Client: An aspartate sits between a methionine and an isoleucine on a strand of my target, Na+/H+ antiporter subunit E from Bacteroidota. My antibody Fv is modelled against that strand and the nearby helices and loops.

The target sequence is: MTNQLFTNIMLTLIWVMLSGNTSIPNFGFGFALGFVILYLTVRGIDNRRYFYRVPRMIRFILRYIYEMLKANLQVARSILMRRMDVAPAIIKYPLEAKTDFEITMLSNIISLTPGTLVMDISDDKKVMYIHTLYYKDKDSFIKYIRLNLEIKLLEVIR

The starting design is: VH: EVQLLESGGGLVQPGGSLRLSCAASGFSFSFRSMSWVRQAPGKGLEWVSAIYPGVPITYYADSVKGRFTISRDNSKNTLYLQMNSLRAEDTAVYYCVKRGFGPDTDGHIATDSWGRGTTVTVSS VL: QSVLTQPPSVSEAPGQRVTIACSGSSSNIGLFFISWYQQLPGKAPTLLIYYDRKATSGVSDRFSGSKSGTSASLAISGLQSEDEADYYCAAFDFSGFQHVFGGGTKVTVL

Folding the sequences together gives this model.
Amino acid sequence: MTNQLFTNIMLTLIWVMLSGNTSIPNFGFGFALGFVILYLTVRGIDNRRYFYRVPRMIRFILRYIYEMLKANLQVARSILMRRMDVAPAIIKYPLEAKTDFEITMLSNIISLTPGTLVMDISDDKKVMYIHTLYYKDKDSFIKYIRLNLEIKLLEVIR
Amino acid sequence: EVQLLESGGGLVQPGGSLRLSCAASGFSFSFRSMSWVRQAPGKGLEWVSAIYPGVPITYYADSVKGRFTISRDNSKNTLYLQMNSLRAEDTAVYYCVKRGFGPDTDGHIATDSWGRGTTVTVSS
Amino acid sequence: QSVLTQPPSVSEAPGQRVTIACSGSSSNIGLFFISWYQQLPGKAPTLLIYYDRKATSGVSDRFSGSKSGTSASLAISGLQSEDEADYYCAAFDFSGFQHVFGGGTKVTVL
Repeated sequence: MTNQLFTNIMLTLIWVMLSGNTSIPNFGFGFALGFVILYLTVRGIDNRRYFYRVPRMIRFILRYIYEMLKANLQVARSILMRRMDVAPAIIKYPLEAKTDFEITMLSNIISLTPGTLVMDISDDKKVMYIHTLYYKDKDSFIKYIRLNLEIKLLEVIR
Repeated sequence: EVQLLESGGGLVQPGGSLRLSCAASGFSFSFRSMSWVRQAPGKGLEWVSAIYPGVPITYYADSVKGRFTISRDNSKNTLYLQMNSLRAEDTAVYYCVKRGFGPDTDGHIATDSWGRGTTVTVSS
Repeated sequence: QSVLTQPPSVSEAPGQRVTIACSGSSSNIGLFFISWYQQLPGKAPTLLIYYDRKATSGVSDRFSGSKSGTSASLAISGLQSEDEADYYCAAFDFSGFQHVFGGGTKVTVL
């Protein structure tokens, strides 16, 4: 993973040096070209992890941006209605994430989502306590976080 | 048992800097919401700063924003408050707080735990 | 100038009921649970009440909390001399994205 990223960066720099163009689009093109070259030349299953993880990360980021925009519109609508359809609650969320890195990334994603904030994680790291402004049903909230955030995140980083 | 021990307080001139430390034990420090709360002599409580689980998600009171920085070192189980450009109105007892939360949907609560406080005095 | 407004003091005779008001806004008390802290003279604050239930079993049943709209109250029934302390309400405030405290209320037992 790290060696392939480093090699891709080196190919980008070589392309920029050869082309003589230091513009941001030319760096982007060089990176893309290096990515394709590495894809065509890499052998072995372990060496291919870079090539599927990068596109999956891009799709996750785009999906997350979409969900963030949708959540922001929901919050804005609630404010405009003046009567906030809010029911604040703290939900005990059972974690599938196991490593400190996975739990940290999930915590960031949840807390950056409008209307939610991670309050605490249990000592055994099996439970995450999440505050939400828009509580309707515990099972629906848990399914939303699991299907739209946790599972998607784990697909990217595992 | 939760234990929070503040240190680093003292006397400092206006414009000076101090770094407060809070040594924590008795709980899993890495994923706890922590905060600093201060109380000026003869005055009420004032929230200063908070840090939440994650790549540091931090918040500050308007009165200290840009001058104070909250951080933590999970390897040392220590919470920090770096205080720069100190003013006389920053004189207070500073408490390290392990944050609690109200009832979850199952009715469970977590109480907060407070340290003993450390005194910061800003005067010429 | 506290975001949450409390009376600066209240007093009552022993055995009476005293109520401490805490006024806020739709961005704090209207949305979030309120908490009540007791600070005995010379000591760090301790949590008494989250919303309407005791923080620990060691908190006397004489303490009760309630909330209506953007206001909350702490009631102390059967007032005793050991209840003389400063009492603070606190809530999360969405507009400032931070916890806020009330100005505090000194309870005096006559």

Consultant: That is target Asp120, numbering sequentially along each chain, the antibody's included. All structures here are computed, and every gain or loss in binding is a prediction rather than a measurement.

Client: How does heavy Asp104 to Phe, in CDR-H3, fare?

Consultant: It scores below the starting design. The aspartate packs against target Ile90. A ring might seem to suit that hydrophobic neighbour, but the candidate has no reliable pose, leaving the cause unclear.

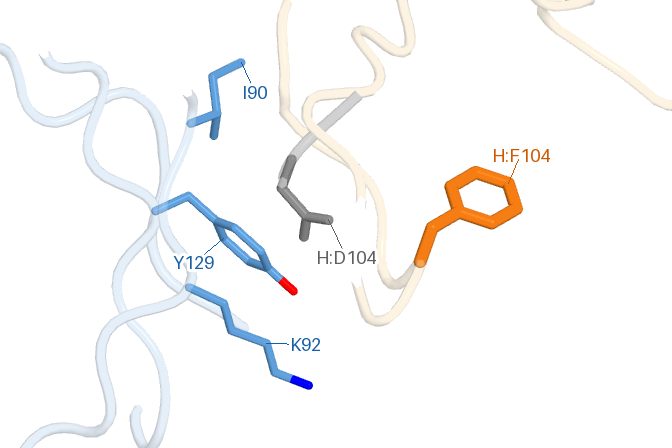
Heavy Asp104 to Phe is overlaid on the earlier pose near target Ile90, Lys92 and Tyr129, with the old side chain gray, the new orange and the target blue. Each close-up shows one of several predicted models, with close polar atoms joined by dashes; a bond that most other predictions lack is treated as absent in the text.

Client: And heavy Asp106 to Glu?

Consultant: This is inferior by the score. The aspartate forms a salt bridge with target Lys138. Glutamate keeps the charge but yields no dependable pose, so length may matter.

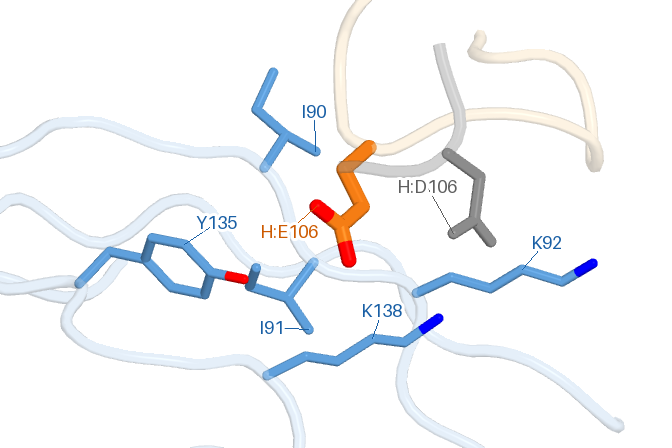
Heavy Asp106 to Glu is shown near target Tyr135 and Lys138.

Client: What about heavy Arg32 to Lys, in CDR-H1?

Consultant: It scores above the start and becomes the current lead. Lysine keeps the salt bridges to target Asp120 and Asp123 and the hydrogen bond to the Ile121 backbone, giving up only packing on Asp120. Its compact charged tip may fit this acidic spot more easily.

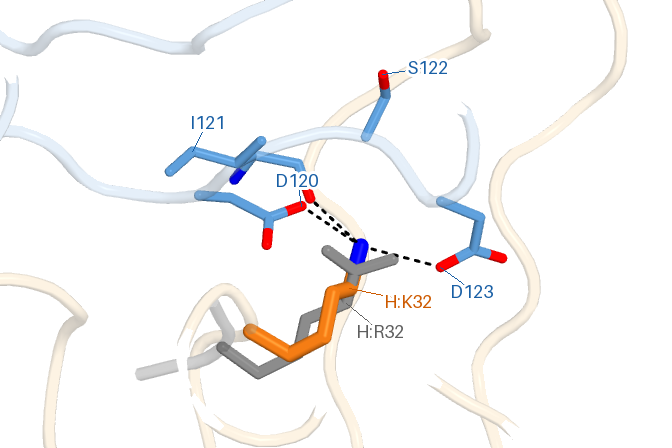
Heavy Arg32 to Lys is shown with target Asp120, Ile121 and Asp123.

Client: Building on that, heavy Gly107 to Glu?

Consultant: The candidate scores below the current lead. Glycine has no steady contact, and glutamate merely grazes target Ile90. The loop may lose useful flexibility while gaining no partner for the charge.

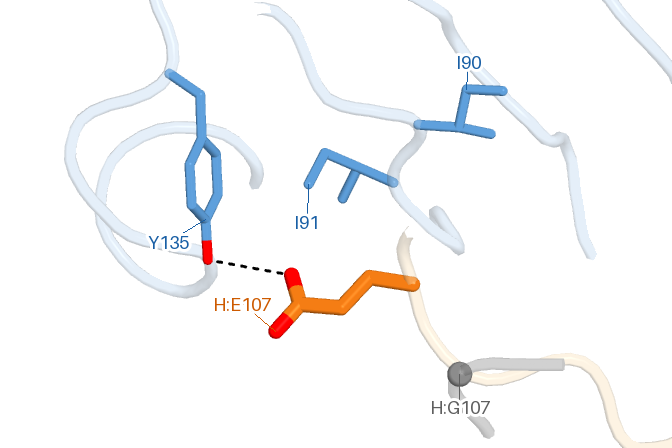
Heavy Gly107 to Glu is shown in the new pose near target Ile90, Ile91 and Tyr135.

Client: Suppose we combine heavy Phe31 to Trp, Arg99 to Val and Phe101 to Met?

Consultant: The combination is inferior by the score. Heavy Phe31 nestles among target Asp100, Ile103, Thr104, Ile121 and Lys125, and tryptophan keeps all but Lys125. Valine loses a faint touch on target Asp120. Methionine drops the ring's packing on target Met119 and a backbone hydrogen bond to Asp120. Any of these could contribute.

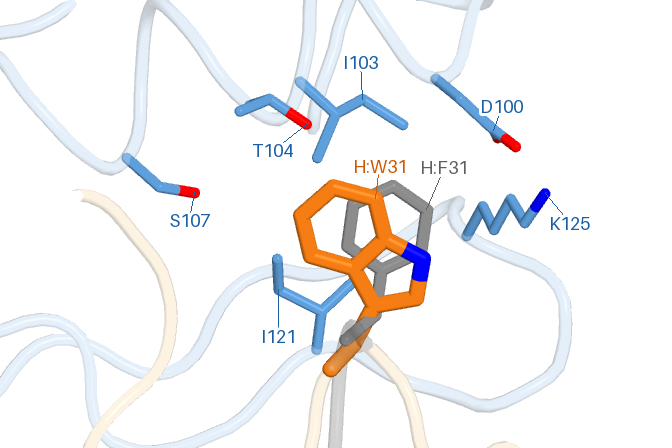
Heavy Phe31 to Trp is shown among target Asp100, Ile103, Thr104, Ile121 and Lys125.

Client: What of heavy Asp104 to Phe and Thr105 to Gly, with light Phe94 to Ile and Phe97 to Tyr?

Consultant: Together they score below the current lead. The two CDR-L3 rings cover target Pro88, Ala89, Ile90, Leu117, Met119 and His131, while their replacements hold only His131. Heavy position 104 sheds a like-charge encounter with target Asp124 but also a backbone hydrogen bond to Lys92, which heavy Gly105 only brushes. Lost hydrophobic cover is a plausible cause.

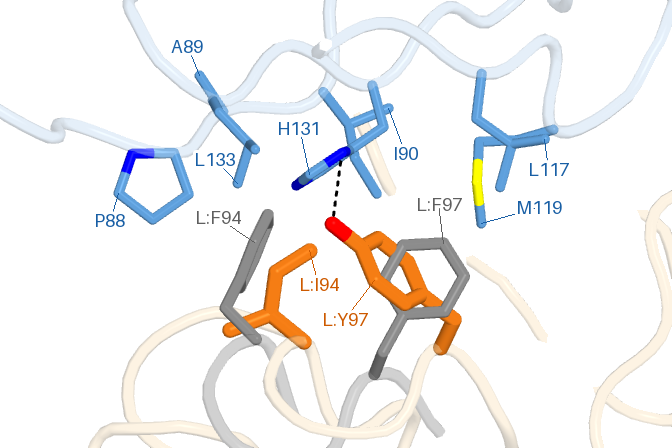
Light Phe94 to Ile and Phe97 to Tyr are shown near target Pro88, Ile90, Leu117, Met119 and His131.

Client: How about heavy Ser33 to Thr, Tyr52 to Leu and Val55 to Leu, plus light Gly96 to Leu?

Consultant: This set is superior by the score and is carried forward. Heavy Thr33 hydrogen-bonds to the target Met119 backbone, replacing serine's backbone bond to Asp120. In CDR-H2, Leu52 keeps the packing on target Met119, and Leu55 the contacts with Asn108 and Leu112. Light Leu96 makes no steady contact. Elsewhere, heavy Thr105 gains hydrogen bonds to target Asp124, while heavy Phe31 leaves Thr104. No single mutation can take the credit.

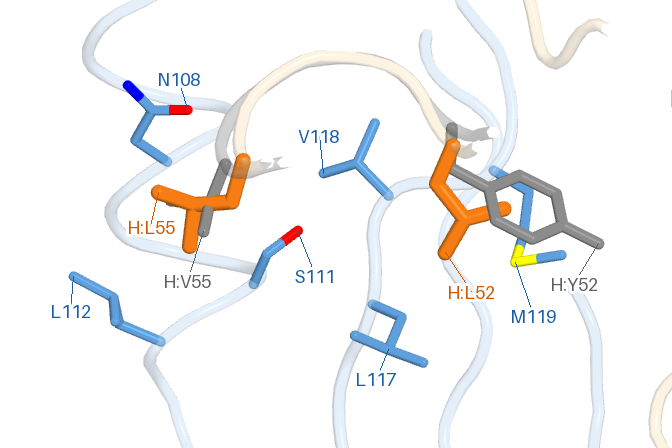
Heavy Val55 to Leu and Tyr52 to Leu are shown with target Asn108, Leu112 and Met119.

Client: And heavy Lys32 to Asp?

Consultant: It scores far below the current lead. Lysine bridges target Asp120 and Asp123, whereas aspartate gives no trustworthy pose. Repulsion is the likely reason, since both positive residues form those bridges.

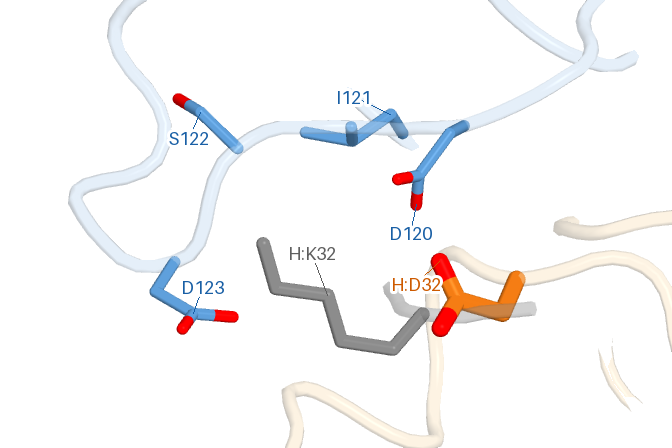
Heavy Lys32 to Asp is shown beside target Asp120 and Asp123.

Client: What happens with heavy Phe31 to Asn, Arg99 to Leu and Asp104 to Tyr?

Consultant: By the score, the result is inferior. Asparagine keeps the backbone pairing and packing with target Ile121 but abandons Asp100, Ile103 and Lys125. Leucine still just brushes target Asp120, and tyrosine finds no partner. Heavy Lys98 also loses its salt bridge to target Asp123, though heavy Asp106 gains one to Lys138. The emptier pocket may be part of the cost.

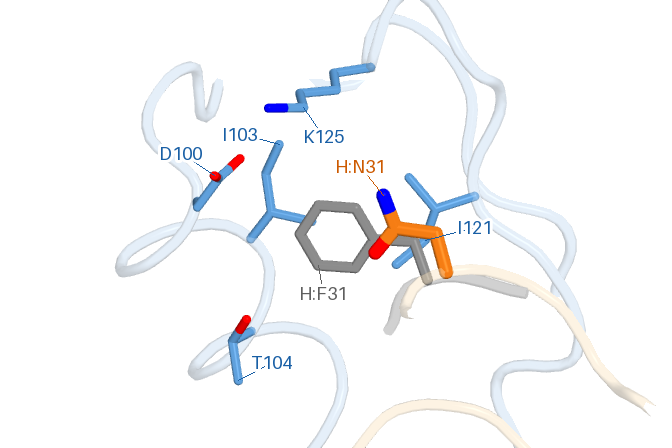
Heavy Phe31 to Asn is shown with target Asp100, Ile103, Ile121 and Lys125.

Client: Consider heavy Leu52 to Phe, Lys98 to Asn and Gly100 to Tyr.

Consultant: That candidate scores far below the current lead and has no credible pose. The original residues respectively pack on target Met119, bridge to Asp123 and skim Asp120. Lost charge or added bulk could be responsible.

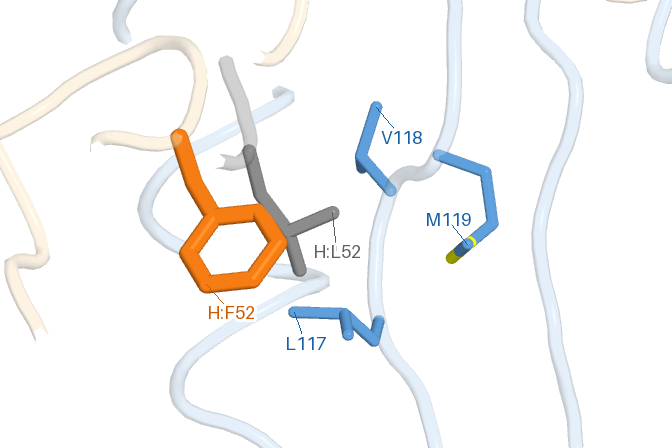
Heavy Leu52 to Phe is shown near target Leu117, Val118 and Met119.

Client: And heavy Leu52 to Ile alone?

Consultant: It is far inferior by the score. Leucine rests on target Met119, yet its isomer produces no convincing pose. Branching next to the backbone, which neither leucine nor the original tyrosine has, may fit poorly here.

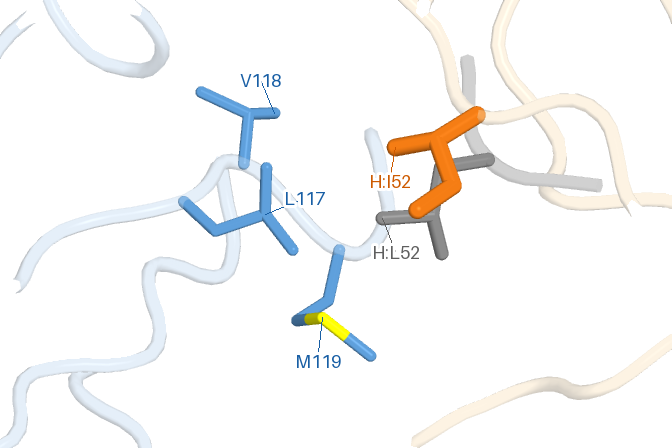
Heavy Leu52 to Ile is shown beside target Leu117, Val118 and Met119.

Client: How does light Phe92 to Leu do?

Consultant: It scores below the current lead. The ring packs on target Ile90 and Met119, and leucine holds neither. The pose shifts, gaining some contacts but pulling heavy Leu52 and Pro53 off target Met119. The ring's reach probably helps seat both chains.

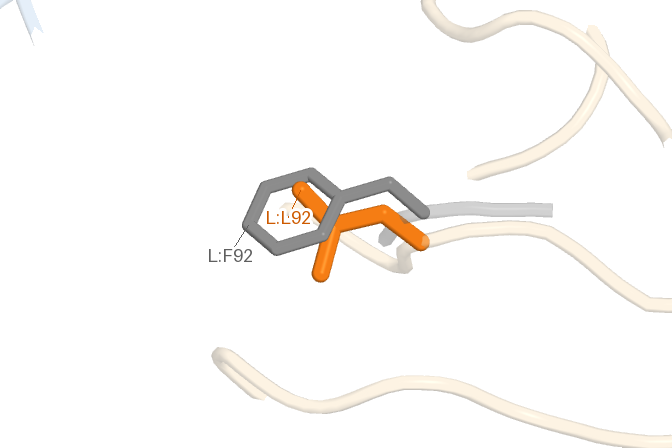
Light Phe92 to Leu is shown in the new pose, with no target residue close enough to draw.

Client: What about heavy Phe31 to Tyr?

Consultant: The score puts it far below the current lead. Phenylalanine sits against target Ile103 and Ile121, and tyrosine gives no reliable pose. Its hydroxyl may be unwelcome there; size alone seems insufficient, since the tryptophan candidate keeps a pose.

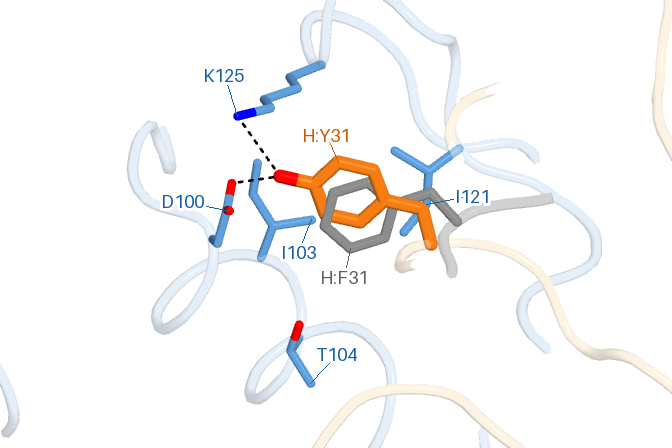
Heavy Phe31 to Tyr is shown among target Asp100, Ile103, Ile121 and Lys125.

Client: And heavy Phe31 to Gln?

Consultant: This is far inferior by the score, with no settled pose. A flexible polar amide is presumably a poor substitute for a ring against those isoleucines.

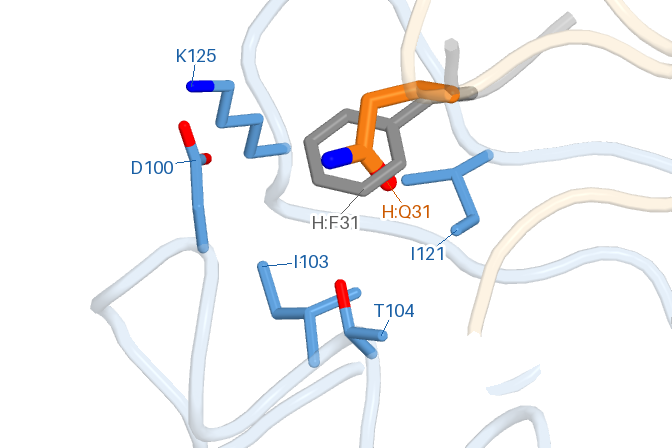
Heavy Phe31 to Gln is shown near target Ile103, Thr104 and Ile121.

Client: Take heavy Phe31 to Pro, Tyr59 to Lys and Phe101 to Asp together.

Consultant: They score far below the current lead, and no pose can be trusted. Heavy Tyr59 only grazes target Leu117, but both phenylalanines pack extensively. Proline also lacks a backbone hydrogen to donate, and aspartate could repel target Asp120, though these effects cannot be separated.

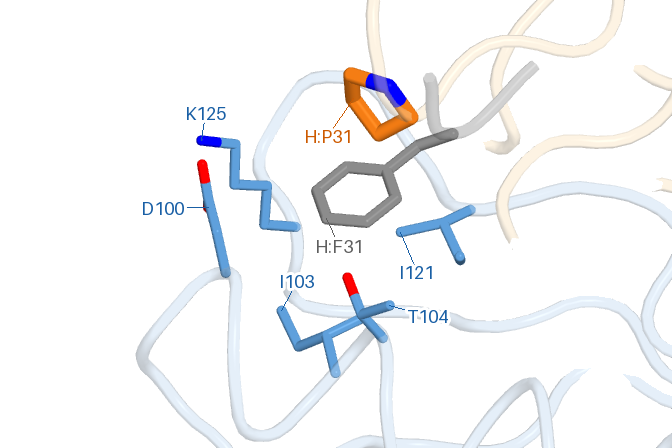
Heavy Phe31 to Pro is overlaid on the earlier pose near target Ile103 and Ile121.

Client: What of heavy Ser28 to Thr, Leu55 to Gly and Thr105 to His?

Consultant: By the score, this is far inferior. Threonine gains hydrogen bonds to target Asp123, but glycine gives up Asn108 and Leu112, and histidine trades bonds to Asp124 for packing on Tyr129. The pose shifts, and heavy Lys98 loses its salt bridge. The new contacts apparently fail to compensate.

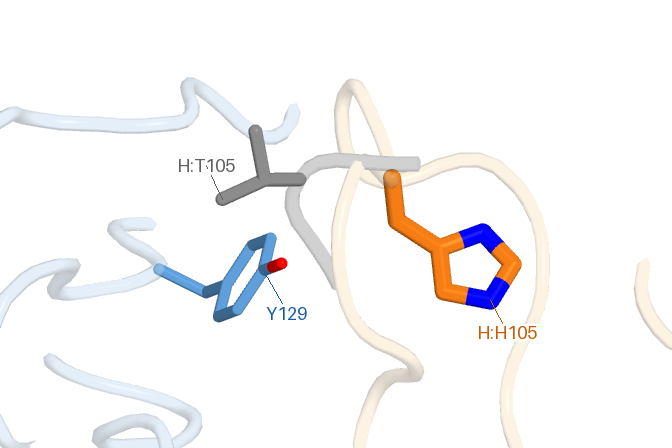
Heavy Thr105 to His is shown in the new pose beside target Tyr129.

Client: And heavy Gly54 to Ala and Gly100 to Ala, with light His99 to Asp?

Consultant: This candidate scores above the current lead and replaces it. Heavy Gly54 barely reaches target Asn108, whereas alanine packs on Ser107, and heavy Leu55 adds Ser111. Heavy Ala100 still skims target Asp120, and light position 99 stays without steady contact. A snugger fit against the helix may help, but no mutation is isolated.

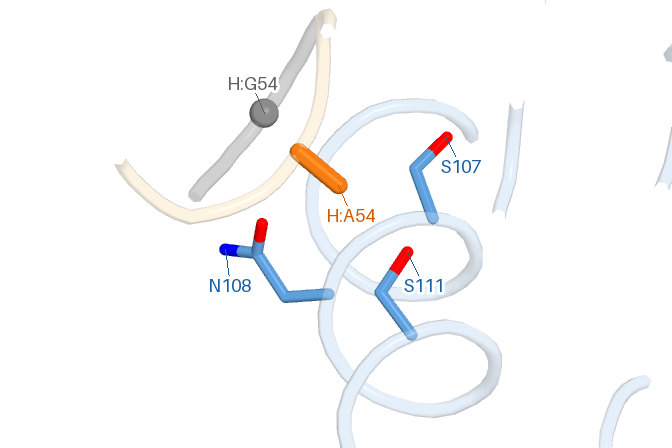
Heavy Gly54 to Ala is shown with target Ser107, Asn108 and Ser111.

Client: Which design is best overall?

Consultant: That one, which scores far above the start, with a moderately confident predicted interface. It carries heavy Lys32, Thr33, Leu52, Ala54, Leu55 and Ala100, and light Leu96 and Asp99.

Its sequence is: VH: EVQLLESGGGLVQPGGSLRLSCAASGFSFSFKTMSWVRQAPGKGLEWVSAILPALPITYYADSVKGRFTISRDNSKNTLYLQMNSLRAEDTAVYYCVKRAFGPDTDGHIATDSWGRGTTVTVSS VL: QSVLTQPPSVSEAPGQRVTIACSGSSSNIGLFFISWYQQLPGKAPTLLIYYDRKATSGVSDRFSGSKSGTSASLAISGLQSEDEADYYCAAFDFSLFQDVFGGGTKVTVL

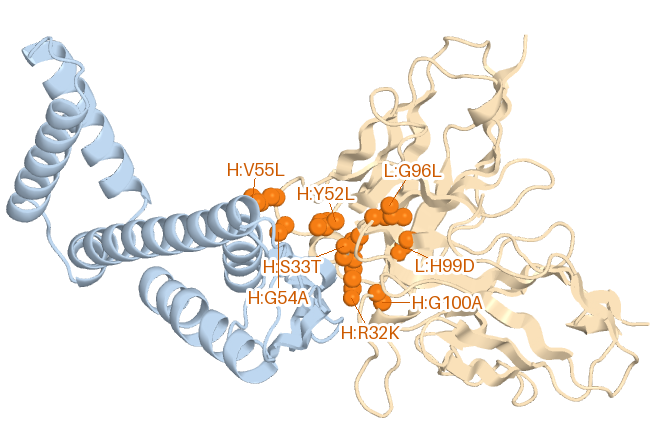
The final complex shows the target in pale blue and the binder in pale orange, with side chains changed from the start as orange spheres.

Client: So what does this target want?

Consultant: The predictions favor a positive charge at heavy 32, preferably lysine, facing target Asp120 and Asp123. They favor phenylalanine at heavy 31, packing on target Ile103 and pairing backbones with Ile121. Phenylalanines at heavy 101 and light 92, 94 and 97 cover the surface around target Ile90, Met119 and His131.

With less certainty, they favor threonine at heavy 33 and leucine at heavy 52 along the target strand, and alanine and leucine at heavy 54 and 55 against the helix. They argue against acid at heavy 32, polar replacements at heavy 31, isoleucine at heavy 52, and shrinking the rings that cover the hydrophobic surface.